# Fitting a nanobody to a DUF4314 domain

A surface that mixes oily side chains with charged ones poses two problems. A binder has to cover the hydrophobic groups closely enough to displace water, yet leave each nearby charge with either water or a polar partner. The site on this target, a DUF4314 domain-containing protein from Planctomycetaceae, is such a surface, with phenylalanine, methionine and valine alongside glutamate, lysine and arginine.

Target sequence: MAGKTLTKLTAGTKVRVKDGTPLPEFPDTDCGGWTGEIMEHIGKKSSPRYVLQWDDNTVAQFDEEYIAQCEEKKLFHLMACFEAEELEVAE

Starting nanobody: QVQLQESGGGLVQAGGSLRLSCKASGILLSDYFTTWYRQAPGKERELVALISTGGRTATVDSVKGRFTISRDNVQNTVYLEMNNLKPEDTAVYYCNARDFFPPDDYWGQGTQVTVSS

Predicted complex (target, then binder):
């Protein structure tokens, strides 16, 4: 679909990752269904991104190996960055 | 080259106050999520407070109401105002600046806070 109009996700909006979405930097991990809250919009207009903070339910499933892998990759395990089309509004 | 320099630590009596500073060069902190972490001897490093690029703040429950994070964009400095300090706040405090796309971060070398009873 050419010319899509992105719904701007505002800070505080609760979101869920759409099914079939690979976790950034972890291509073998499907993070579909993971939930969190938008912290803010970042990135350039040509490649807009949203930083979200994972909620407690999502963080509870992270083990020590995953957290260590995040640190190795310079990722913050409590937050992640997605494009708008990878997210949907949750309750 | 990017450099984060923490300052303002020291020895203080319980109930006292300190203000930590994290001054950056080589980057603008307004472009990063800036986080204060602390690490006590024998414990894992833990998040204390953060401030987003847009100025949104969060603190962990154990310091809520006692610690406040803020940013001065003119001085390119993030502060941690610490009040009503307790011995359990004793730790090395580290400043971290984080970018999410592409992922990257920078760390300071830390400043010691010691709270005596």
């Amino acid at each position: 679909m050419a010319g899509k109009t992105l719904t701007k996700l505002t800070a505080g909006t609760k979101v869920r990752v759409k099914d079939g979405t690979p976790l950034p930097e972890f291509p073998d991990t499907d993070c579909g269904g993971w939930t969190g809250e938008i912290m803010e919009h970042i990135g350039k207009k040509s490649s807009p991104r949203y930083v979200l903070q994972w909620d407690d339910n999502t963080v509870a499933q992270f083990d020590e190996e995953y957290i260590a892998q995040c640190e190795e990759k310079k990722l913050f395990h409590l937050m992640a960055c997605f494009e708008a089309e990878e997210l949907e509004v949750a309750e | 080259q990017v450099q984060l320099q923490e300052s303002g630590g020291g020895l203080v009596q319980a109930g006292g106050s300190l203000r930590l500073s994290c001054k950056a060069s080589g980057i603008l902190l307004s472009d990063y999520f800036t986080t204060w972490y602390r690490q006590a001897p024998g414990k894992e490093r833990e998040l204390v407070a953060l401030i987003s690029t847009g100025g949104r703040t969060a603190t962990v429950d154990s310091v809520k109401g006692r610690f406040t994070i803020s940013r001065d964009n003119v001085q390119n400095t993030v502060y941690l105002e610490m009040n009503n300090l307790k011995p359990e706040d004793t730790a090395v405090y580290y400043c971290n600046a984080r970018d999410f796309f592409p992922p990257d971060d920078y760390w300071g070398q830390g400043t010691q806070v010691t709270v005596s009873s």

All structures and binding outcomes here are computational predictions, and none has been measured. Each candidate is made from the baseline, the best design so far, and compared with it. Numbering runs sequentially along each chain, without an antibody scheme, and residues belong to the nanobody unless marked as the target's. CDR1, CDR2 and CDR3 are its variable loops.

## The patch around target Phe76 and Met79

The first candidate has methionine in place of Phe33, a CDR1 residue lying against target Glu40, Val51 and Met79. The nanobody is now predicted to bind more readily, and this becomes the baseline. Met33 touches target Phe76 and Met79, while Arg56 leaves target Ala11 and Phe100 leaves target Phe76. A flexible, nonpolar chain may settle onto this patch more easily than the original ring.

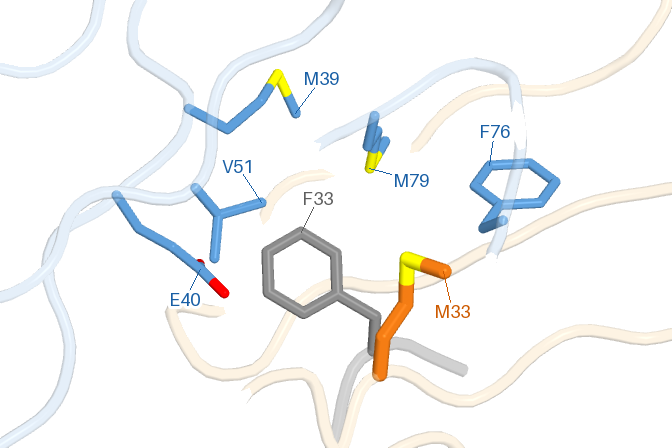
Methionine in place of Phe33, with the old side chain gray, the new one orange, and target residues including Glu40, Phe76 and Met79 blue. These views use one predicted model apiece and draw its polar contacts as dashes; a bond that most other predictions lack is treated as absent in the text.

Next comes lysine in place of Leu50, which reaches from CDR2 to target Phe76 and Met79. Interaction is predicted to be strongly disfavoured, so leucine stays. No reliable binding arrangement emerges, plausibly because a charge here would lose its water without gaining a partner.

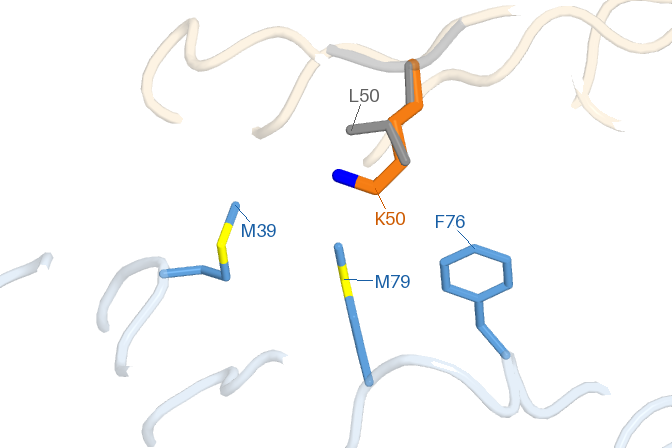
Lysine in place of Leu50, overlaid on the baseline's pose near target Phe76 and Met79.

In CDR3, tyrosine in place of Phe100 adds a hydroxyl to a ring resting on target Val51 and Met79. Swapped into the baseline, it severely impairs predicted binding and is dropped. The pose is uncertain, but the hydroxyl may be hard to accommodate among these particular neighbours.

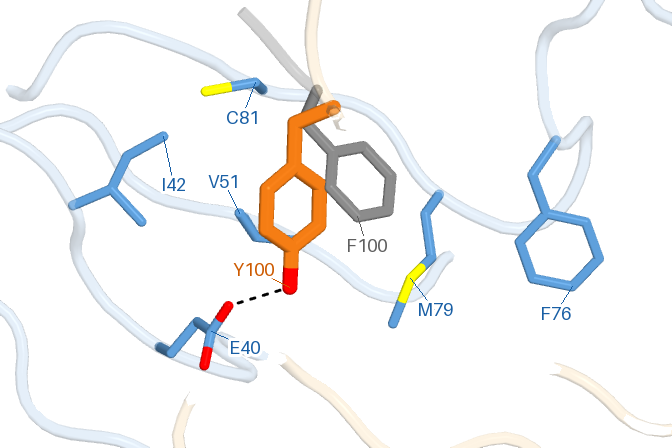
Tyrosine in place of Phe100, with target Val51, Met79 and Cys81.

Another candidate combines tyrosine in place of Gly54, whose backbone hydrogen-bonds to target Glu40, with tryptophan in place of Phe101, which lies against target Arg49. Once both are made, the modelled interaction is badly undermined, and neither is kept. There is no dependable complex to inspect. Either losing glycine's backbone freedom or enlarging the ring could be responsible.

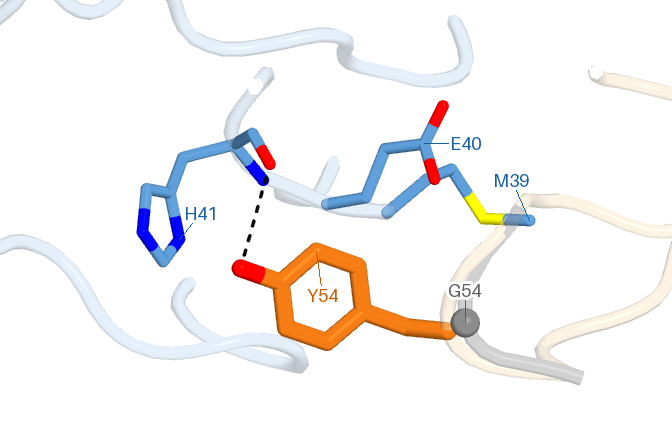
Tyrosine in place of Gly54, beside target Met39, Glu40 and His41.

Three mutations now arrive together: tyrosine in place of Met33, serine in place of Thr35 and tyrosine in place of Phe100. Met33 touches target Phe76 and Met79, Thr35 has no consistent contact, and Phe100 touches target Val51 and Met79. With all three in place, predicted binding is stronger, and they enter the baseline.

Tyr33 hydrogen-bonds to target Glu40 while covering target Val51, Phe76 and Met79, and Ser35 meets target Phe76. Tyr100 lies against target Ile42 and Cys81, hydrogen-bonding to the latter's backbone. Framework Tyr37 gains contact with target Phe76 and a hydrogen bond to target Glu71, though losses include Arg45's salt bridge to that glutamate. No mutation can take the credit alone. Since Tyr100 fares poorly by itself, its new neighbours probably help its hydroxyl find a partner.

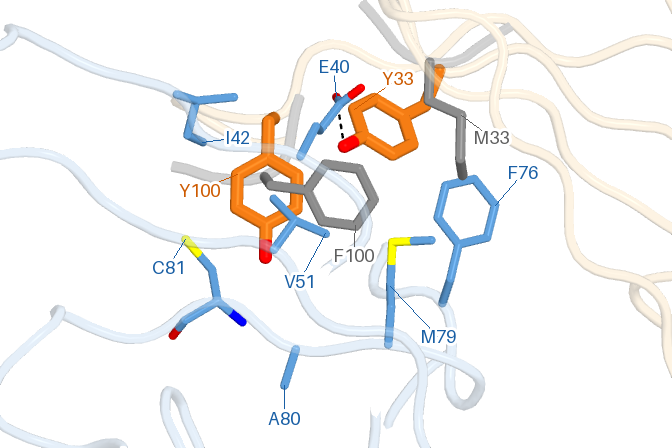
Tyrosine in place of both Met33 and Phe100, with target Glu40, Ile42, Phe76 and Cys81.

## The flanks at target Lys74 and Met39

Glutamine in place of Arg98 alters a CDR3 residue that lies along target Lys74 and Phe76 and hydrogen-bonds to that lysine's backbone. Modelling suggests that this greatly loosens binding, so arginine remains. No convincing pose is found; the shorter, neutral glutamine may be unable to cover the same surface.

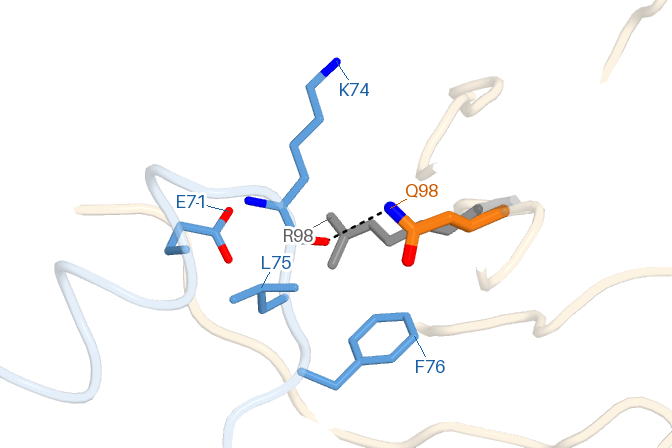
Glutamine in place of Arg98, near target Glu71, Lys74 and Phe76.

The next pairing is methionine in place of Ser35, which touches target Phe76, and asparagine in place of Arg56, which touches target Ala11 and Met39 and hydrogen-bonds to the latter's backbone. This nanobody is predicted to bind far less readily and is set aside. Its placement is unresolved. Crowding at position 35 is plausible, but cannot be separated from lost reach at 56.

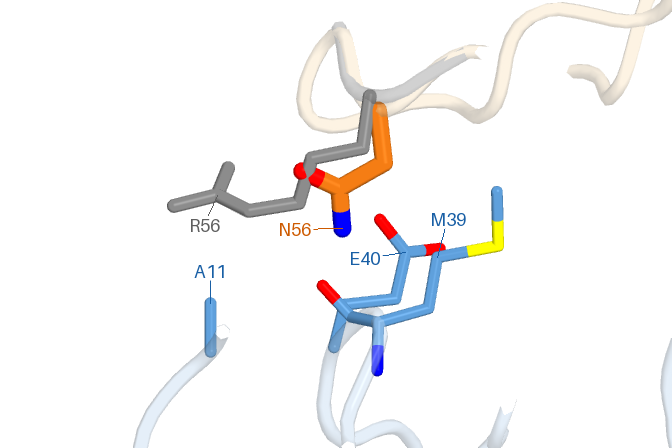
Asparagine in place of Arg56, overlaid on the baseline's pose near target Ala11 and Met39.

Another candidate carries lysine in place of Tyr33, phenylalanine in place of Arg56 and leucine in place of Ala58. Tyr33 links target Glu40 to the hydrophobic patch, Arg56 meets target Ala11 and Met39, and Ala58 only grazes target Met39, Gln53 and Leu78. Interaction is expected to be heavily disfavoured, and the baseline stands. Without a trustworthy pose, the charge introduced over the patch is only one suspect.

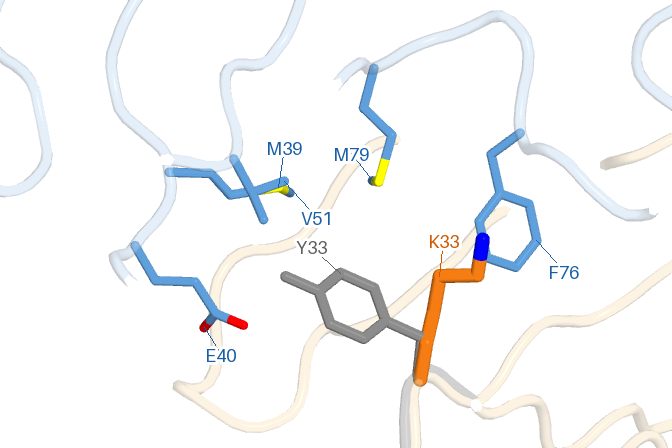
Lysine in place of Tyr33, overlaid on the baseline's pose near target Glu40, Val51 and Met79.

Lysine in place of Arg56 changes the cation beside target Ala11 and Met39. The swap does not appreciably alter predicted binding, and arginine is retained. Lys56 still touches target Met39 but lacks the backbone hydrogen bond and the contact with target Ala11, suggesting that these add little.

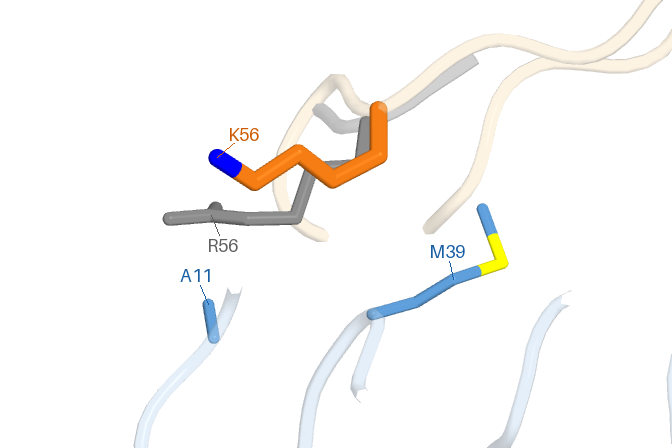
Lysine in place of Arg56, beside target Ala11 and Met39.

Threonine in place of Ser52 adds a methyl group to a CDR2 residue hydrogen-bonded to target Glu40. The computed interaction is roughly preserved, and the baseline is unchanged. Thr52 keeps the bond and rests against target Met39 and Glu40. That gain may be offset as Tyr33 leaves target Val51 and Tyr100 loses its bond to target Cys81.

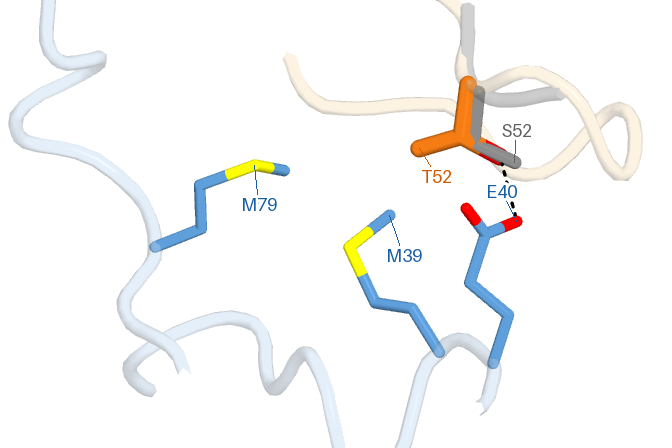
Threonine in place of Ser52, with target Met39, Glu40 and Met79.

The following candidate has tryptophan in place of Thr57, which only brushes target Met39 and Gln53. With it, predicted binding is much weaker, so threonine stays. No credible complex forms in the model. A lightly contacting position need not have spare room, and the large ring may clash or distort CDR2.

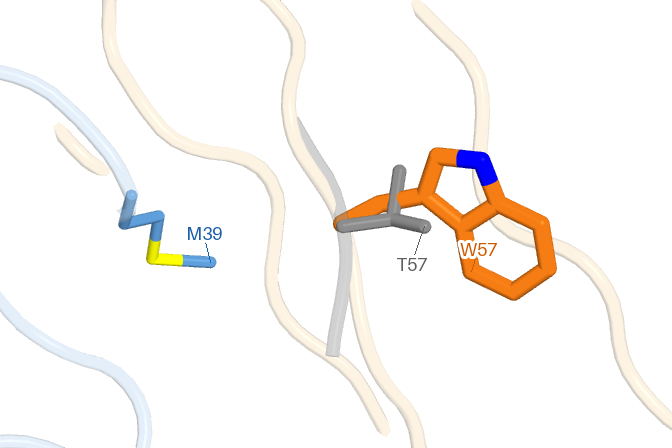
Tryptophan in place of Thr57, overlaid on the baseline's pose near target Met39.

Tyrosine in place of Arg98 offers a ring where arginine meets target Lys74 and Phe76. The calculation points to far looser binding, and the mutation is discarded. The pose is unreliable, but a rigid ring presumably cannot reproduce arginine's flexible reach or its charge.

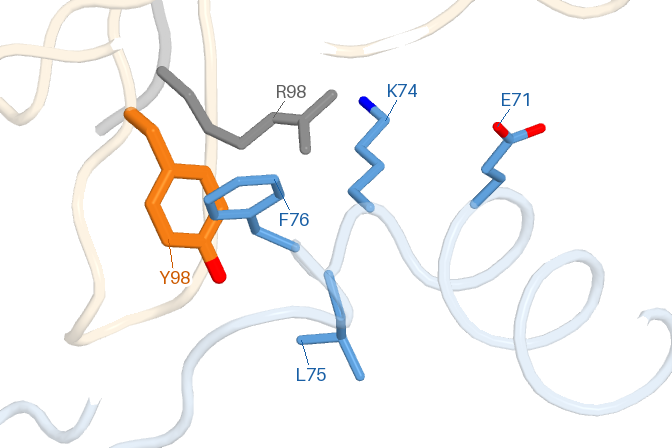
Tyrosine in place of Arg98, near target Lys74, Leu75 and Phe76.

Glycine in place of Asn96 removes a CDR3 side chain that scarcely reaches target Phe76. The nanobody is predicted to bind about as before, and asparagine stays. Gly96 has no persistent contact, and Tyr100 loses its bond to target Cys81. Neither that bond nor the asparagine appears essential.

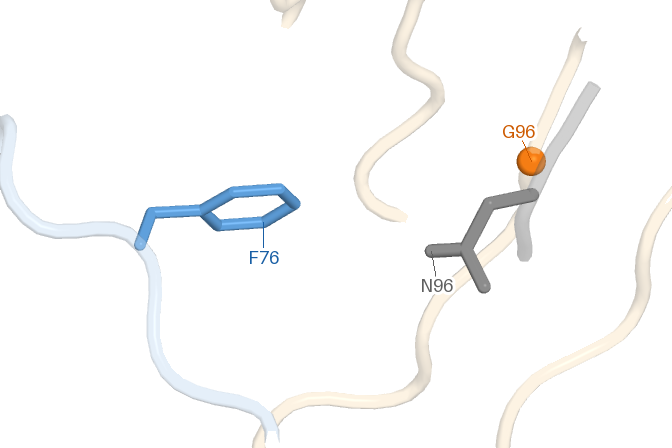
Glycine in place of Asn96, near target Phe76.

Alanine in place of Ser52 removes the hydroxyl that bonds to target Glu40. Under this mutation, interaction is predicted to be favoured, and Ala52 joins the baseline. It only skims target Met39 and Glu40, while Ala58 gains contact with target Leu78 and Tyr100 loses its bond to target Cys81. The glutamate has other partners, so serine's bond may not repay the cost of shedding water, and a smaller residue may let CDR2 settle closer.

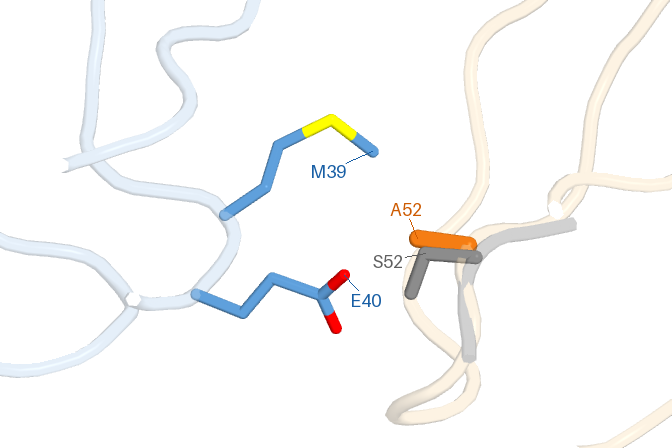
Alanine in place of Ser52, beside target Met39 and Glu40.

## Target Leu78 and the adjoining surface

The next candidate has leucine in place of Ala58, asparagine in place of Arg98 and tryptophan in place of Tyr100. In the baseline, these touch target Gln53 and Leu78, target Lys74 and Phe76, and target Ile42 and Cys81, respectively. Together the mutations sharply impair predicted binding, and none is kept.

Leu58 retains alanine's contacts, Asn98 touches target Phe76 and bonds to the backbone of target Lys74, and Trp100 spreads across the hydrophobic patch. Arg45 regains its salt bridge to target Glu71, but Tyr37 loses that glutamate and Leu47 leaves target Phe76. Local gains may come at the expense of the framework's fit, although no single mutation can be blamed.

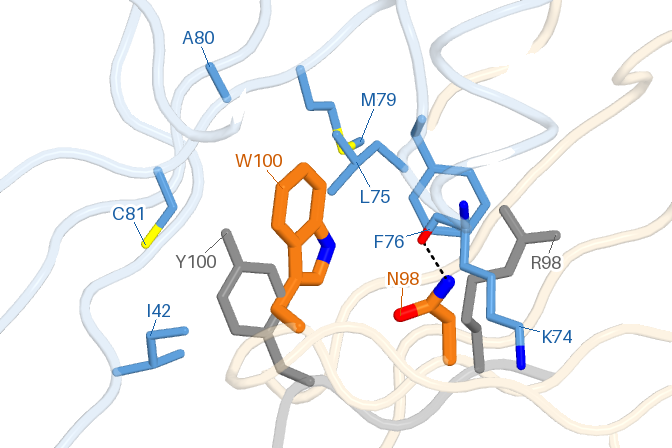
Tryptophan in place of Tyr100 and asparagine in place of Arg98, with target Lys74, Phe76, Met79 and Cys81.

Phenylalanine in place of Tyr33 then accompanies threonine in place of Ala58. The tyrosine covers the patch and bonds to target Glu40; the alanine meets target Gln53 and Leu78. Once both are changed, the predicted interaction is seriously undermined, and the baseline holds. No pose can be trusted, leaving both the missing hydroxyl and added bulk at 58 as possible causes.

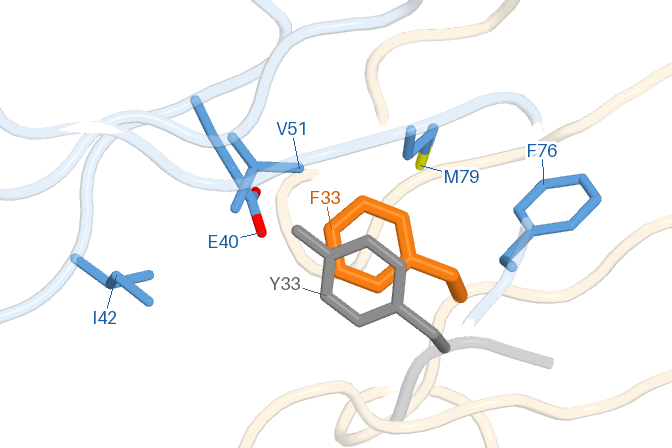
Phenylalanine in place of Tyr33, with target Glu40, Val51, Phe76 and Met79.

Those positions change again with leucine in place of Tyr33 and isoleucine in place of Ala58, joined by tyrosine in place of Ser35, which touches target Phe76. Computed binding is much weaker than the baseline's, and all three are dropped. The arrangement is uncertain. Enlarging two small residues may crowd the interface, and leucine cannot hydrogen-bond to target Glu40 as tyrosine does.

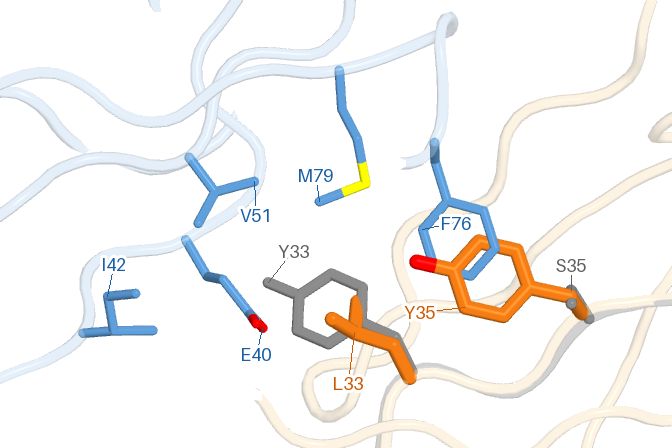
Leucine in place of Tyr33 and tyrosine in place of Ser35, overlaid on the baseline's pose near target Glu40, Phe76 and Met79.

Valine in place of Leu50 comes with glutamate in place of Pro103. The leucine rests on target Phe76, Leu78 and Met79, whereas the proline has no lasting contact. The modelled complex suggests tighter binding, and both are carried forward. Val50 keeps target Phe76 and Met79, Glu103 finds no regular partner, Pro102 gains target Lys74, and Tyr37 leaves target Phe76. A more compact hydrophobe or a reshaped CDR3 could help, but the contacts do not settle which.

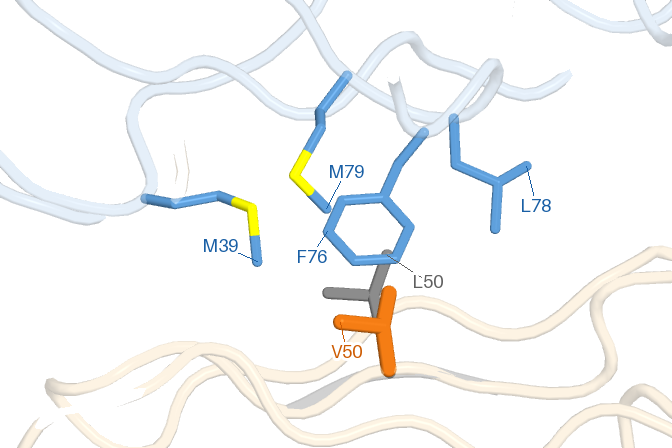
Valine in place of Leu50, with target Phe76, Leu78 and Met79.

On this baseline, tyrosine in place of Arg98 again replaces the side chain lying along target Lys74 and Phe76. The nanobody is predicted to bind far less readily, so arginine stays. No reliable pose emerges, suggesting that the preference for arginine survives the surrounding changes.

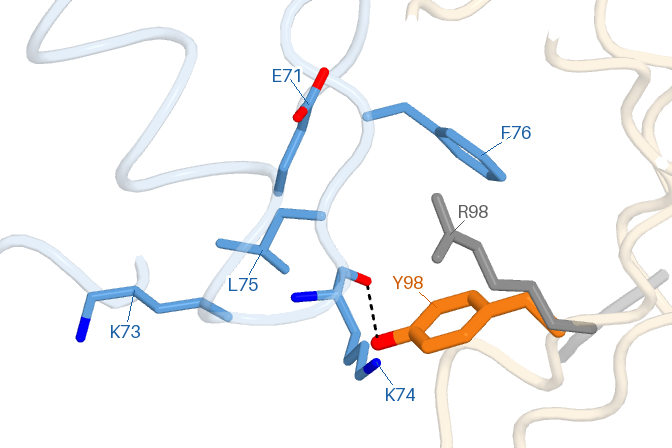
Tyrosine in place of Arg98, with target Glu71, Lys73, Lys74 and Phe76.

## The whole interface

The best design carries Tyr33, Ser35, Val50, Ala52, Tyr100 and Glu103. It is predicted to bind far better than the starting nanobody, and its interface is modelled with confidence.

Final sequence: QVQLQESGGGLVQAGGSLRLSCKASGILLSDYYTSWYRQAPGKERELVAVIATGGRTATVDSVKGRFTISRDNVQNTVYLEMNNLKPEDTAVYYCNARDYFPEDDYWGQGTQVTVSS

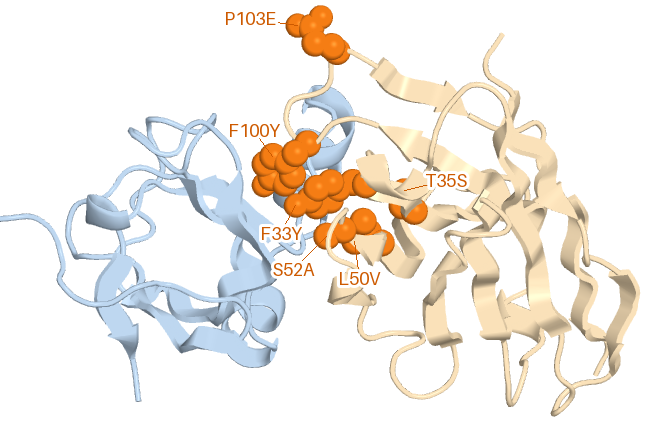
The final complex, with the target pale blue, the nanobody pale orange and side chains that differ from the start as orange spheres.

The predictions favour uncharged cover for target Phe76 and Met79: a compact hydrophobe at 50, supported by Leu47, and the combination of Tyr33, Ser35 and Tyr100. The tyrosines suit this mixed surface, laying their rings on the patch while hydrogen-bonding to target Glu40 and the backbone of target Cys81 in the final model. Phe101 extends the cover to target Ile42 and Arg49, and position 98 favours a long arginine across target Lys74 and Phe76.

Around this centre, the favoured design gives the target's charges partners. Thr53 and Gly54 bond to target Glu40, and Tyr37 to target Glu71. Salt bridges join Arg56 to target Glu37, Lys64 to target Asp56, and Asp105 to target Lys74. Lysine appears tolerable at 56, and alanine is preferred to a hydroxyl-bearing residue at 52.

The predictions argue against lysine at 50, tryptophan at 57, replacing Arg98, or introducing Tyr100 without its accompanying mutations. They also favour keeping 35, 54 and 58 small, though more tentatively, because larger residues there appear only alongside other mutations.